Target, a phage protein: MKVEDIKETRDGRRVRIICVDAKVANNSYNIVGLIKGKDGNDFIEWWDEKNVVDGYILANSNPSDRDIKL

Starting minibinder: GKLTPQPIRLLPVLVLFAVDENGNPVAAFSIDASLVTEALIPKLAKEAVKIAERRIKELEKEDDPEATARREITVDGKTYPANVRIRKPQ

Modelled complex:
Amino acid sequence: MKVEDIKETRDGRRVRIICVDAKVANNSYNIVGLIKGKDGNDFIEWWDEKNVVDGYILANSNPSDRDIKL
Amino acid sequence: GKLTPQPIRLLPVLVLFAVDENGNPVAAFSIDASLVTEALIPKLAKEAVKIAERRIKELEKEDDPEATARREITVDGKTYPANVRIRKPQ
């Protein structure tokens, strides 16, 4: 995964990756991206690239619409 | 307060994370990086935390990305558009 990659969320929304080496406090979140919302406006989301379950990088502790499809 | 700001300059945006006492990011603000000087970042960070703390108290359920309130951040008499994402605390 690299900056400017175009990915897709679990629910089919477009994700543009803008950071892959974030350092946020003392946690493992390293991926930052812009999800294209249904209204056409981008909103920011963040992921831990190591938090992979069933072919998705999870945005939260449980599966969600915002998970990145691998 | 209970949130601390963590600014990250990422082209094309400046991202301001609000981080809780456990080190978890609970909110993020994105602002066009071309609008922000280095001197402005600490002021934006303080204002972003205030907005996040107020908004989190108002939320009853996990945020819908389309329901996330768009905010403006006003610093030194100038108003900047900011996109806001708030993650419901676990």

None of these binders was made or assayed; all structures and effects on binding are computed predictions.

## Variant 1: positions 10 and 70

With L to F at position 10 and R to K at position 70, the target was predicted to be held about as tightly as before. The binder's L10, in its first strand, had rested against target I18, C19 and V32; the larger ring reached only I18 and C19. Either basic residue at position 70 merely grazed target N41. The starting design remained the template, the best design so far and the basis for the next variant.

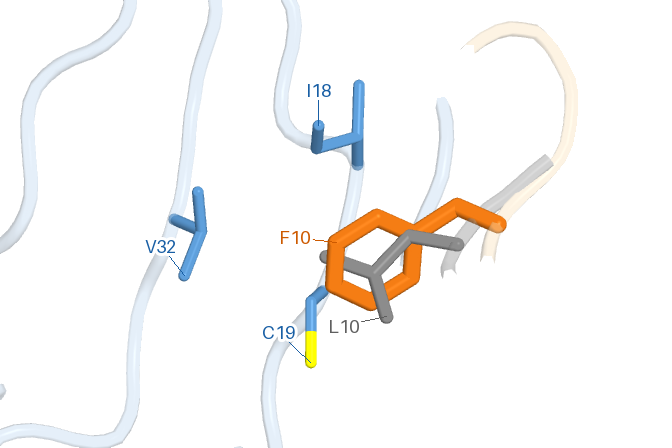
L to F at position 10 beside target I18, C19 and V32, with the old side chain gray, the new one orange and target residues blue. Only one of the repeated predictions is pictured each time, with dashes for its possible hydrogen bonds; some don't hold up in repeat predictions, and the text doesn't count them.

## Variant 2: position 66

What happened to predicted binding with E to D at position 66 was that it stayed put. The glutamate in this binder loop had formed a salt bridge with target R13, and the shorter aspartate paired with target R66 instead. Exchanging one arginine partner for another may have been an even trade. The template was kept.

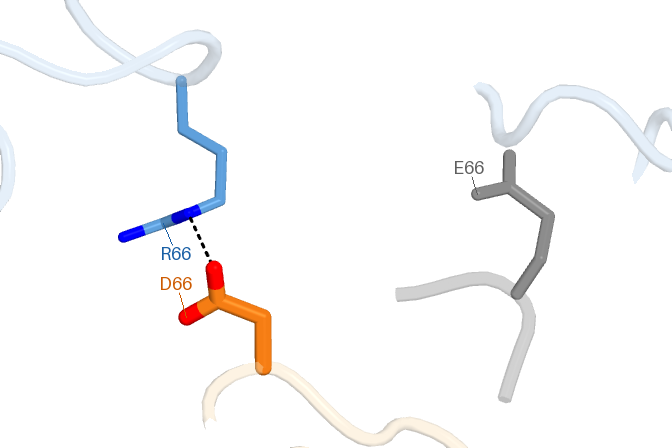
E to D at position 66 near target R66, with the old binder laid onto the new pose.

## Variant 3: position 23

Against this target, the variant with G to Q at position 23 was modelled to be about as good a binder as the template. This loop residue kept its backbone hydrogen bond to target N27, and now also leaned on target A25 and bonded to the backbone of target N26. Elsewhere, binder Q6 gained a hydrogen bond to the backbone of target K23, while binder R87 lost its bond to target Y29. The changes brought no net benefit, and G23 stayed.

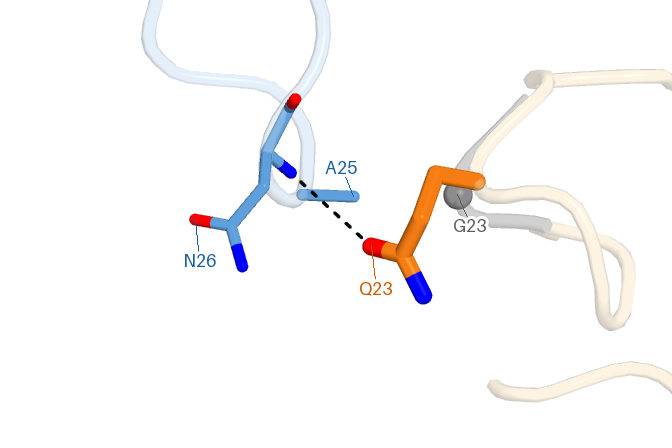
G to Q at position 23, with target A25 and N26.

## Variant 4: positions 62 and 87

The variant with E to Q at position 62 and R to F at position 87 was predicted to be a far weaker binder than the template. It could not be placed reliably on the target and was dropped. Binder E62 had made no lasting contact. Binder R87, in the fifth strand, had formed a salt bridge with target E45, lain against W46, and hydrogen-bonded to Y29 and the backbones of W46 and A59. Phenylalanine has neither the charge nor the donors for that role, making it the likelier cause, although the pair did not isolate it.

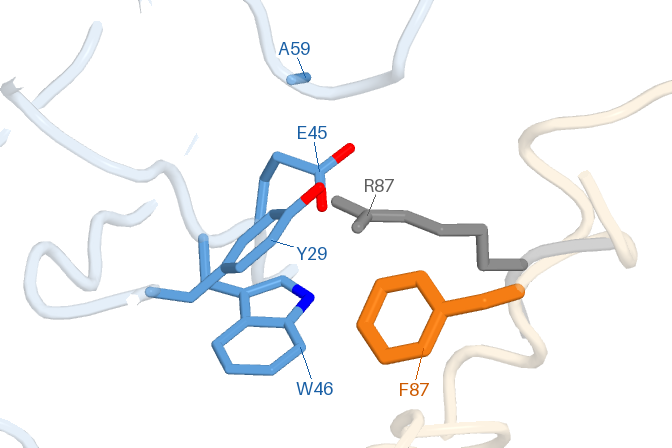
R to F at position 87, with target Y29, E45, W46 and A59.

## Variant 5: position 65

The variant with P to W at position 65 was expected to bind more weakly than the template. The binder's loop proline had only brushed target R66, and the variant gave no dependable bound structure, so contacts did not explain the loss. Proline may have shaped the loop, or tryptophan may have been too bulky there. P65 was retained.

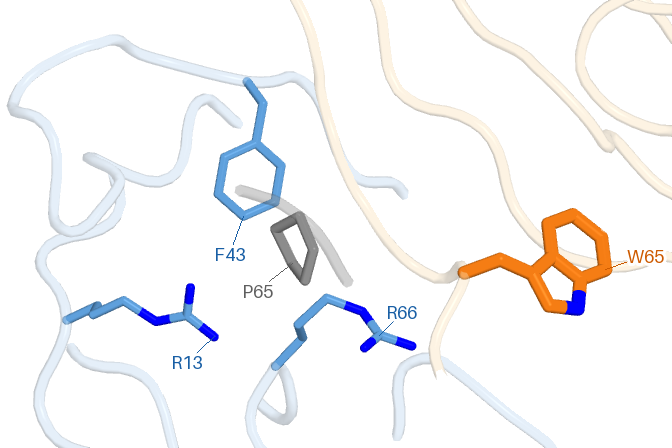
P to W at position 65, laid onto the earlier design's pose, with target R13, F43 and R66.

## Variant 6: positions 24 and 25

Were N to I at position 24 and P to I at position 25 adopted, the prediction was that the target would be held about equally tightly. In this binder loop, position 24 gave up a marginal contact with target N27. I25 covered target V24, Y29 and W46 as proline had, and also reached N27, suggesting that either nonpolar side chain suited this largely aromatic patch. Neither mutation was carried forward.

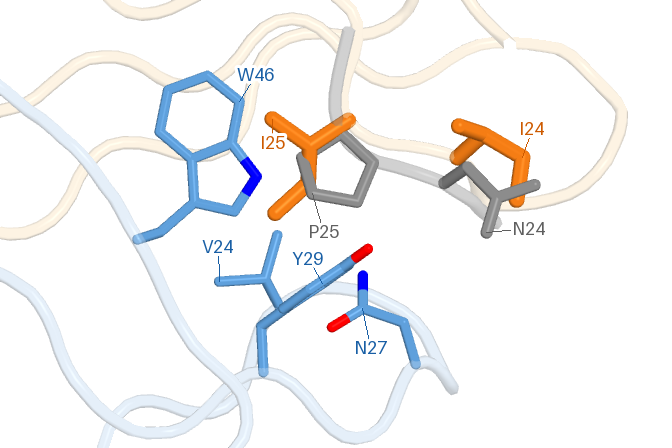
P to I at position 25 and N to I at position 24, with target V24, N27, Y29 and W46.

## Variant 7: position 85

With R to F at position 85, computed binding stayed about where it was. The binder's R85, in the fifth strand, had stretched across target F43, I44, W46 and R66, forming a salt bridge with target E45 but sitting near the like charge of R66. Phenylalanine lay against target F43, E45, W46 and R66. It removed attraction and repulsion together while preserving broad packing, which may explain the tie. The template was unchanged.

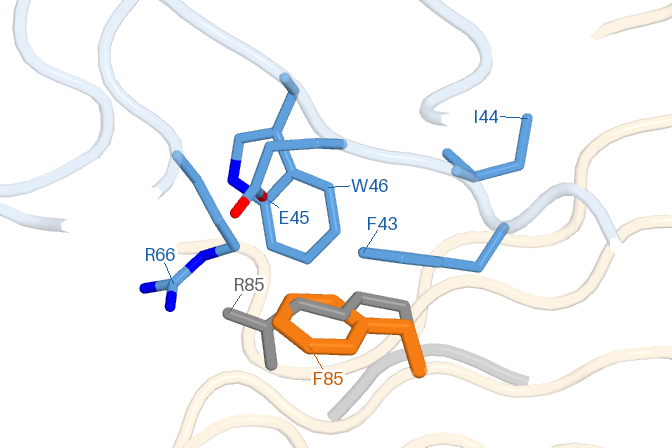
R to F at position 85, with target F43, I44, E45, W46 and R66.

## Variant 8: position 15

Toward the target, the variant with V to I at position 15 was predicted to be as good a binder as the template, or nearly so. This second-strand residue shifted its contact from target I44 to target I18 and V32, apparently swapping one hydrophobic surface for a comparable one. New contacts of binder I8 with target A22 and binder E66 with target F43 did not tip the balance. V15 was kept.

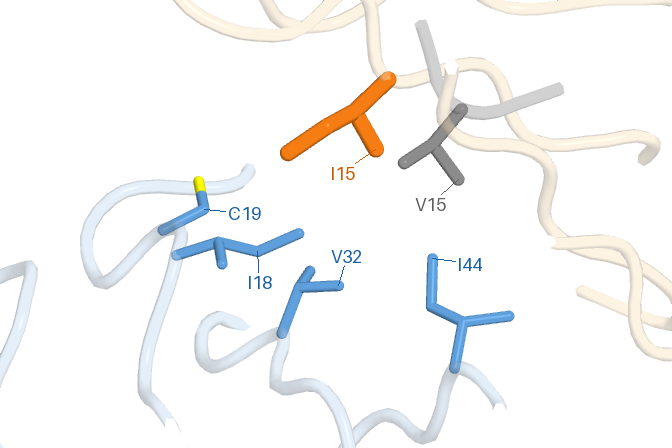
V to I at position 15, with target I18, C19, V32 and I44.

## Variant 9: position 87

The variant with R to L at position 87 was a far weaker binder than the template in the predictions. No trustworthy bound arrangement emerged, and R87 stayed. This time the arginine had been replaced alone, so the loss could be assigned to it. Leucine, like phenylalanine, could not pair with target E45 or donate side-chain hydrogen bonds to the target backbone at W46 and A59. That polar network probably anchored the binder.

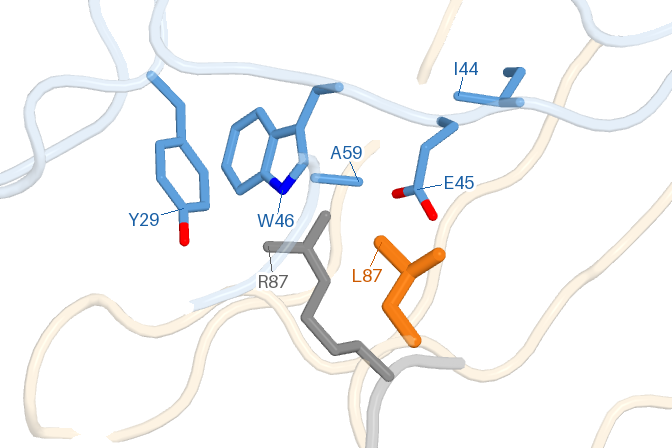
R to L at position 87, with target Y29, I44, E45, W46 and A59.

## Variant 10: position 85

Compared with the template, the variant with R to Y at position 85 was expected to bind about as tightly. Tyrosine covered target F43, E45, W46 and R66, and hydrogen bonds to E45 and R66 replaced the salt bridge. Since arginine, phenylalanine and tyrosine fared alike, a large side chain with a flat face seemed to matter more than charge. The template kept R85.

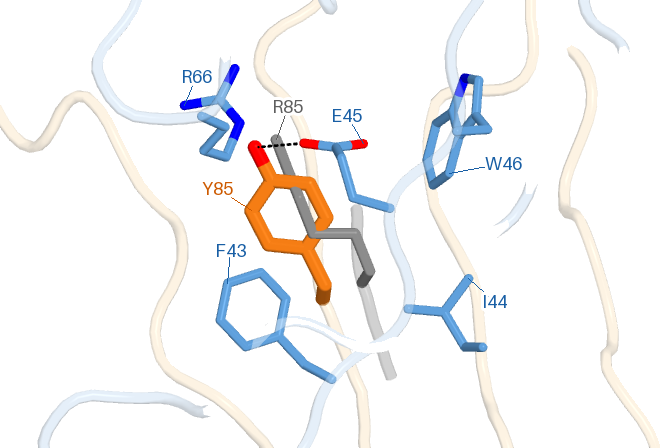
R to Y at position 85, with target F43, I44, E45, W46 and R66.

## Variant 11: position 30

With S to Q at position 30 in place, the target was predicted to be held more tightly. Serine, in the binder's third strand, had scarcely reached target I44, whereas the longer glutamine settled against it, plausibly through its methylene groups. Binder E66 also gained contact with target F43, and binder K88 a backbone hydrogen bond to target N60, while binder Q6 lost its bond to the backbone of target A25. This variant became the template.

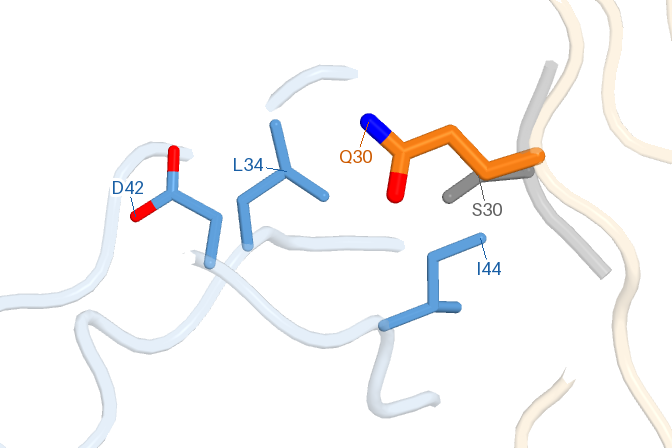
S to Q at position 30, with target L34, D42 and I44.

## Variant 12: position 10

What L to A at position 10 did to predicted binding was to raise it. In the current template, leucine had touched target I18 and C19; alanine touched only I18, so the contacts alone did not explain the gain. Phenylalanine had brought no benefit in variant 1, and a small side chain may have let the strand sit more comfortably. A10 joined Q30 in the template.

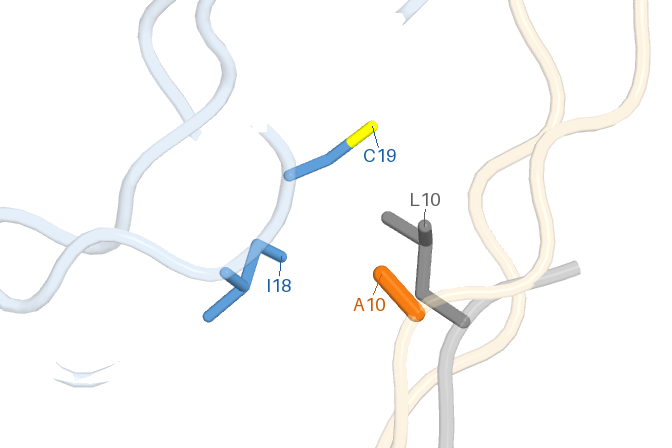
L to A at position 10, with target I18 and C19.

## Variant 13: positions 66 and 90

For this target, the variant with E to D at position 66 and Q to R at position 90 was computed to be a worse binder than the template. Binder E66 had by now been bridging to both target R13 and R66; aspartate kept those bridges but lost the packing against target F43 and R66. At the binder's C terminus, Q90 had contacted target N60 and bonded to the backbone of N62, whereas R90 made only a backbone hydrogen bond to target S61. Either mutation could have contributed, since D66 had been neutral only on an earlier template. Both were set aside.

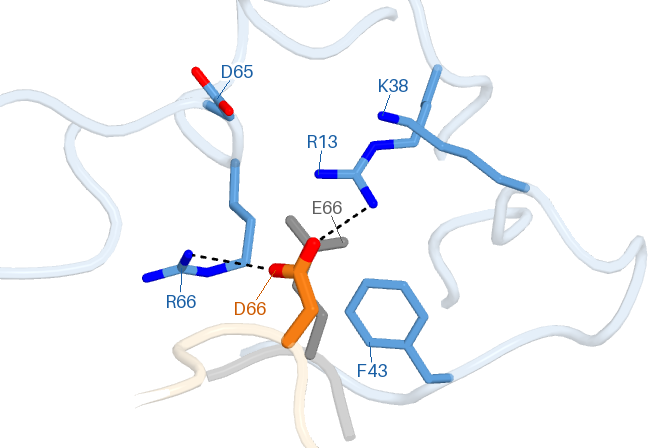
E to D at position 66, with target R13, K38, F43, D65 and R66.

## Variant 14: positions 11 and 67

The variant with L to G at position 11 and A to G at position 67 was predicted to be a far stronger binder than the template. Neither loop position made a persistent target contact before or after, and the only addition was binder V13 meeting target I18, which hardly accounted for so large a gain. Glycine allows backbone angles that other residues disfavor, so it may have eased the loops beside binder A10 and E66. Their separate effects were unknown, and both mutations entered the template.

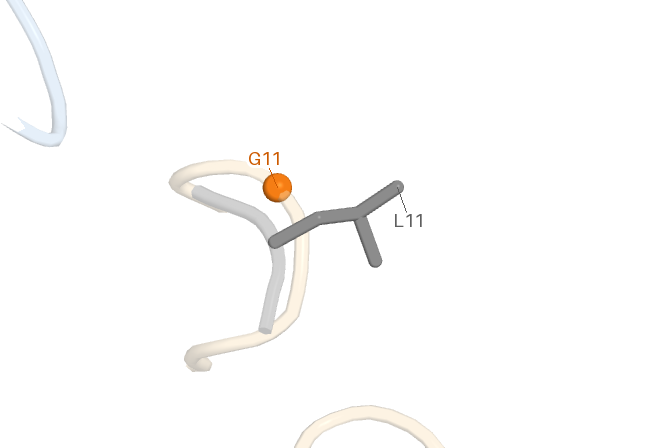
L to G at position 11, with no target residue near enough to be drawn.

## Variant 15: position 17

The variant with F to W at position 17 was expected to bind far more weakly than the template. Both rings, projecting from the binder's second strand, met target V24, V32 and W46. Elsewhere, binder E66 lost its salt bridge to target R66, and binder N83 gained a hydrogen bond to the backbone of target D42. The larger indole may have overfilled this hydrophobic site and shifted the binder. F17 was retained.

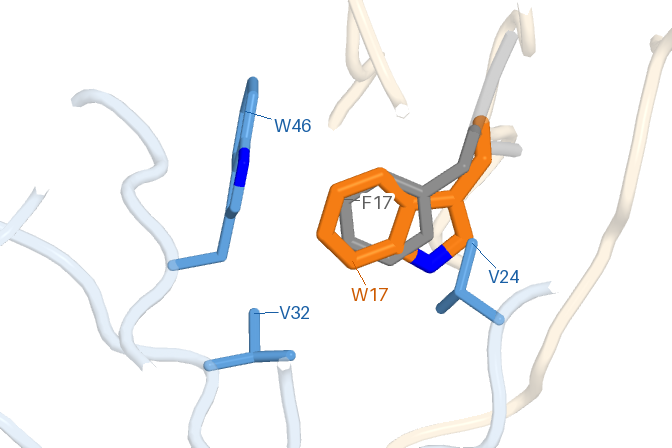
F to W at position 17, with target V24, V32 and W46.

## Variant 16: positions 13 and 24

Were V to I at position 13 and N to K at position 24 adopted, the target would, by prediction, be held more weakly. Isoleucine in the binder's second strand rested on target I18 as valine had, and lysine just skimmed target Y29 where asparagine had made no stable contact. These small differences neither explained the loss nor identified the responsible mutation. The template stood.

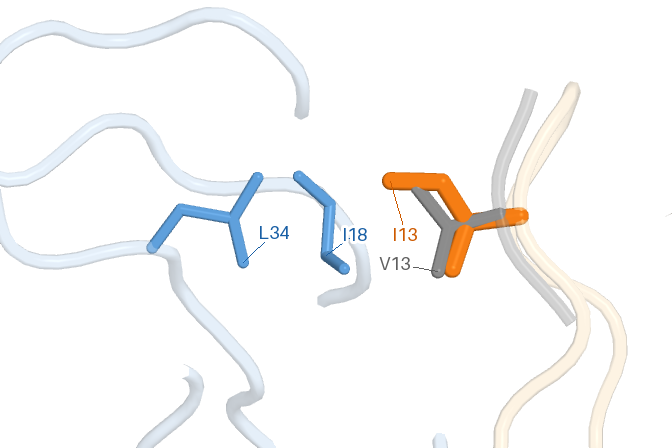
V to I at position 13, with target I18 and L34.

## Variant 17: position 66

With E to L at position 66, modelled binding went down sharply. Glutamate had formed salt bridges with target R13 and R66 and lain along R66, while leucine made only glancing contact with that arginine. Any relief from the nearby negative charge of target D65 was apparently outweighed by losing the bridges. Together with the earlier tolerance of aspartate, this pointed to a need for an acid here. E66 stayed.

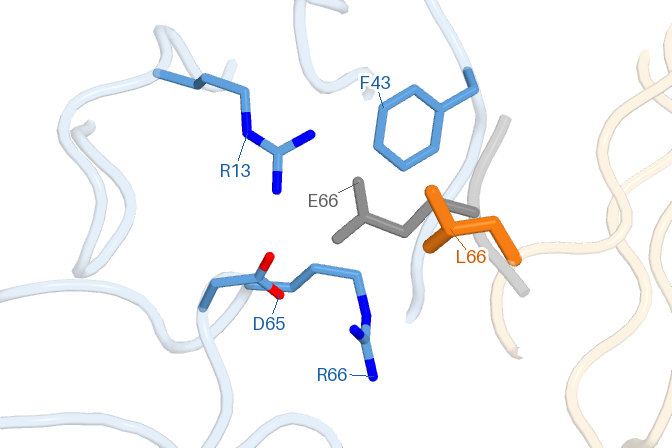
E to L at position 66, with target R13, F43, D65 and R66.

## Variant 18: positions 66 and 90

Against the target, the variant with E to D at position 66 and Q to R at position 90, now built on the template carrying G11 and G67, was predicted to be a far worse binder. Aspartate again preserved the bridges to target R13 and R66 but not the packing on R66. Binder R90 lay against target Y29, N60 and S61 and bonded to Y29, giving up glutamine's hydrogen bonds to the target backbone at S61 and N62. Q90 had been more closely engaged in this template, which may explain the larger penalty, though the mutations were again inseparable. Neither was kept.

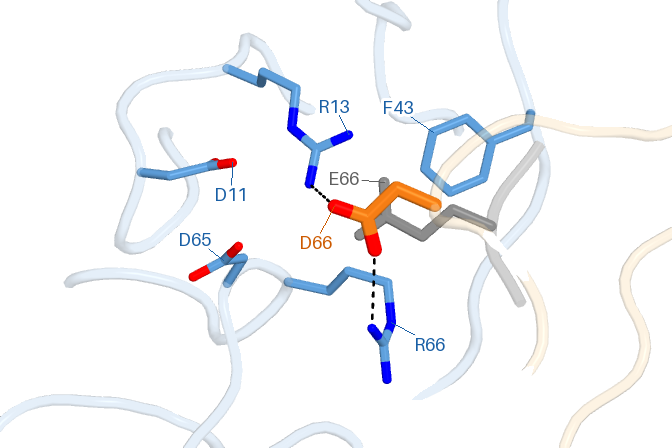
E to D at position 66, with target D11, R13, F43, D65 and R66.

## Final design

The best design was variant 14, predicted to bind far better than the start, with a confidently modelled interface. It carried L to A at position 10, L to G at position 11, S to Q at position 30 and A to G at position 67.

Final sequence: GKLTPQPIRAGPVLVLFAVDENGNPVAAFQIDASLVTEALIPKLAKEAVKIAERRIKELEKEDDPEGTARREITVDGKTYPANVRIRKPQ

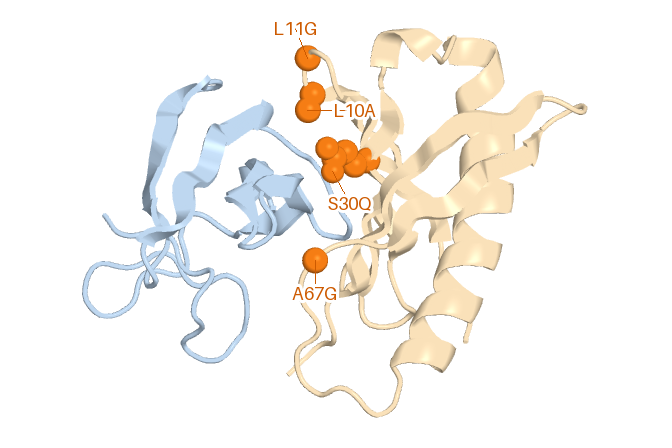
The whole final complex, with the target pale blue, the binder pale orange and side chains that differ from the start as orange spheres.

## What the predictions favored

The predictions favored a binder whose strands covered the target's hydrophobic surface with side chains of suitable size. Binder F17 met target V24, V32 and W46, binder V15 and A28 met target I44, and binder A10 and V13 met target I18. Extra bulk there was not rewarded: alanine beat leucine at position 10, isoleucine added nothing at 15, and tryptophan at 17 was strongly disfavored. Binder position 25 accepted proline or isoleucine, and position 85 accepted arginine, phenylalanine or tyrosine.

Around that surface, the predictions favored specific charges: binder R87 for target E45 and the nearby backbone, and an acid at binder position 66 for target R13 and R66. Glutamine was preferred to serine at binder position 30, although its contact with target I44 did not persist in the final model. Glycines at binder positions 11 and 67 helped as a pair, probably through loop geometry.

The binder mutations to avoid, by these predictions, were hydrophobic replacements for R87 or E66, tryptophan at 17 or 65, D66 combined with R90, and I13 combined with K24.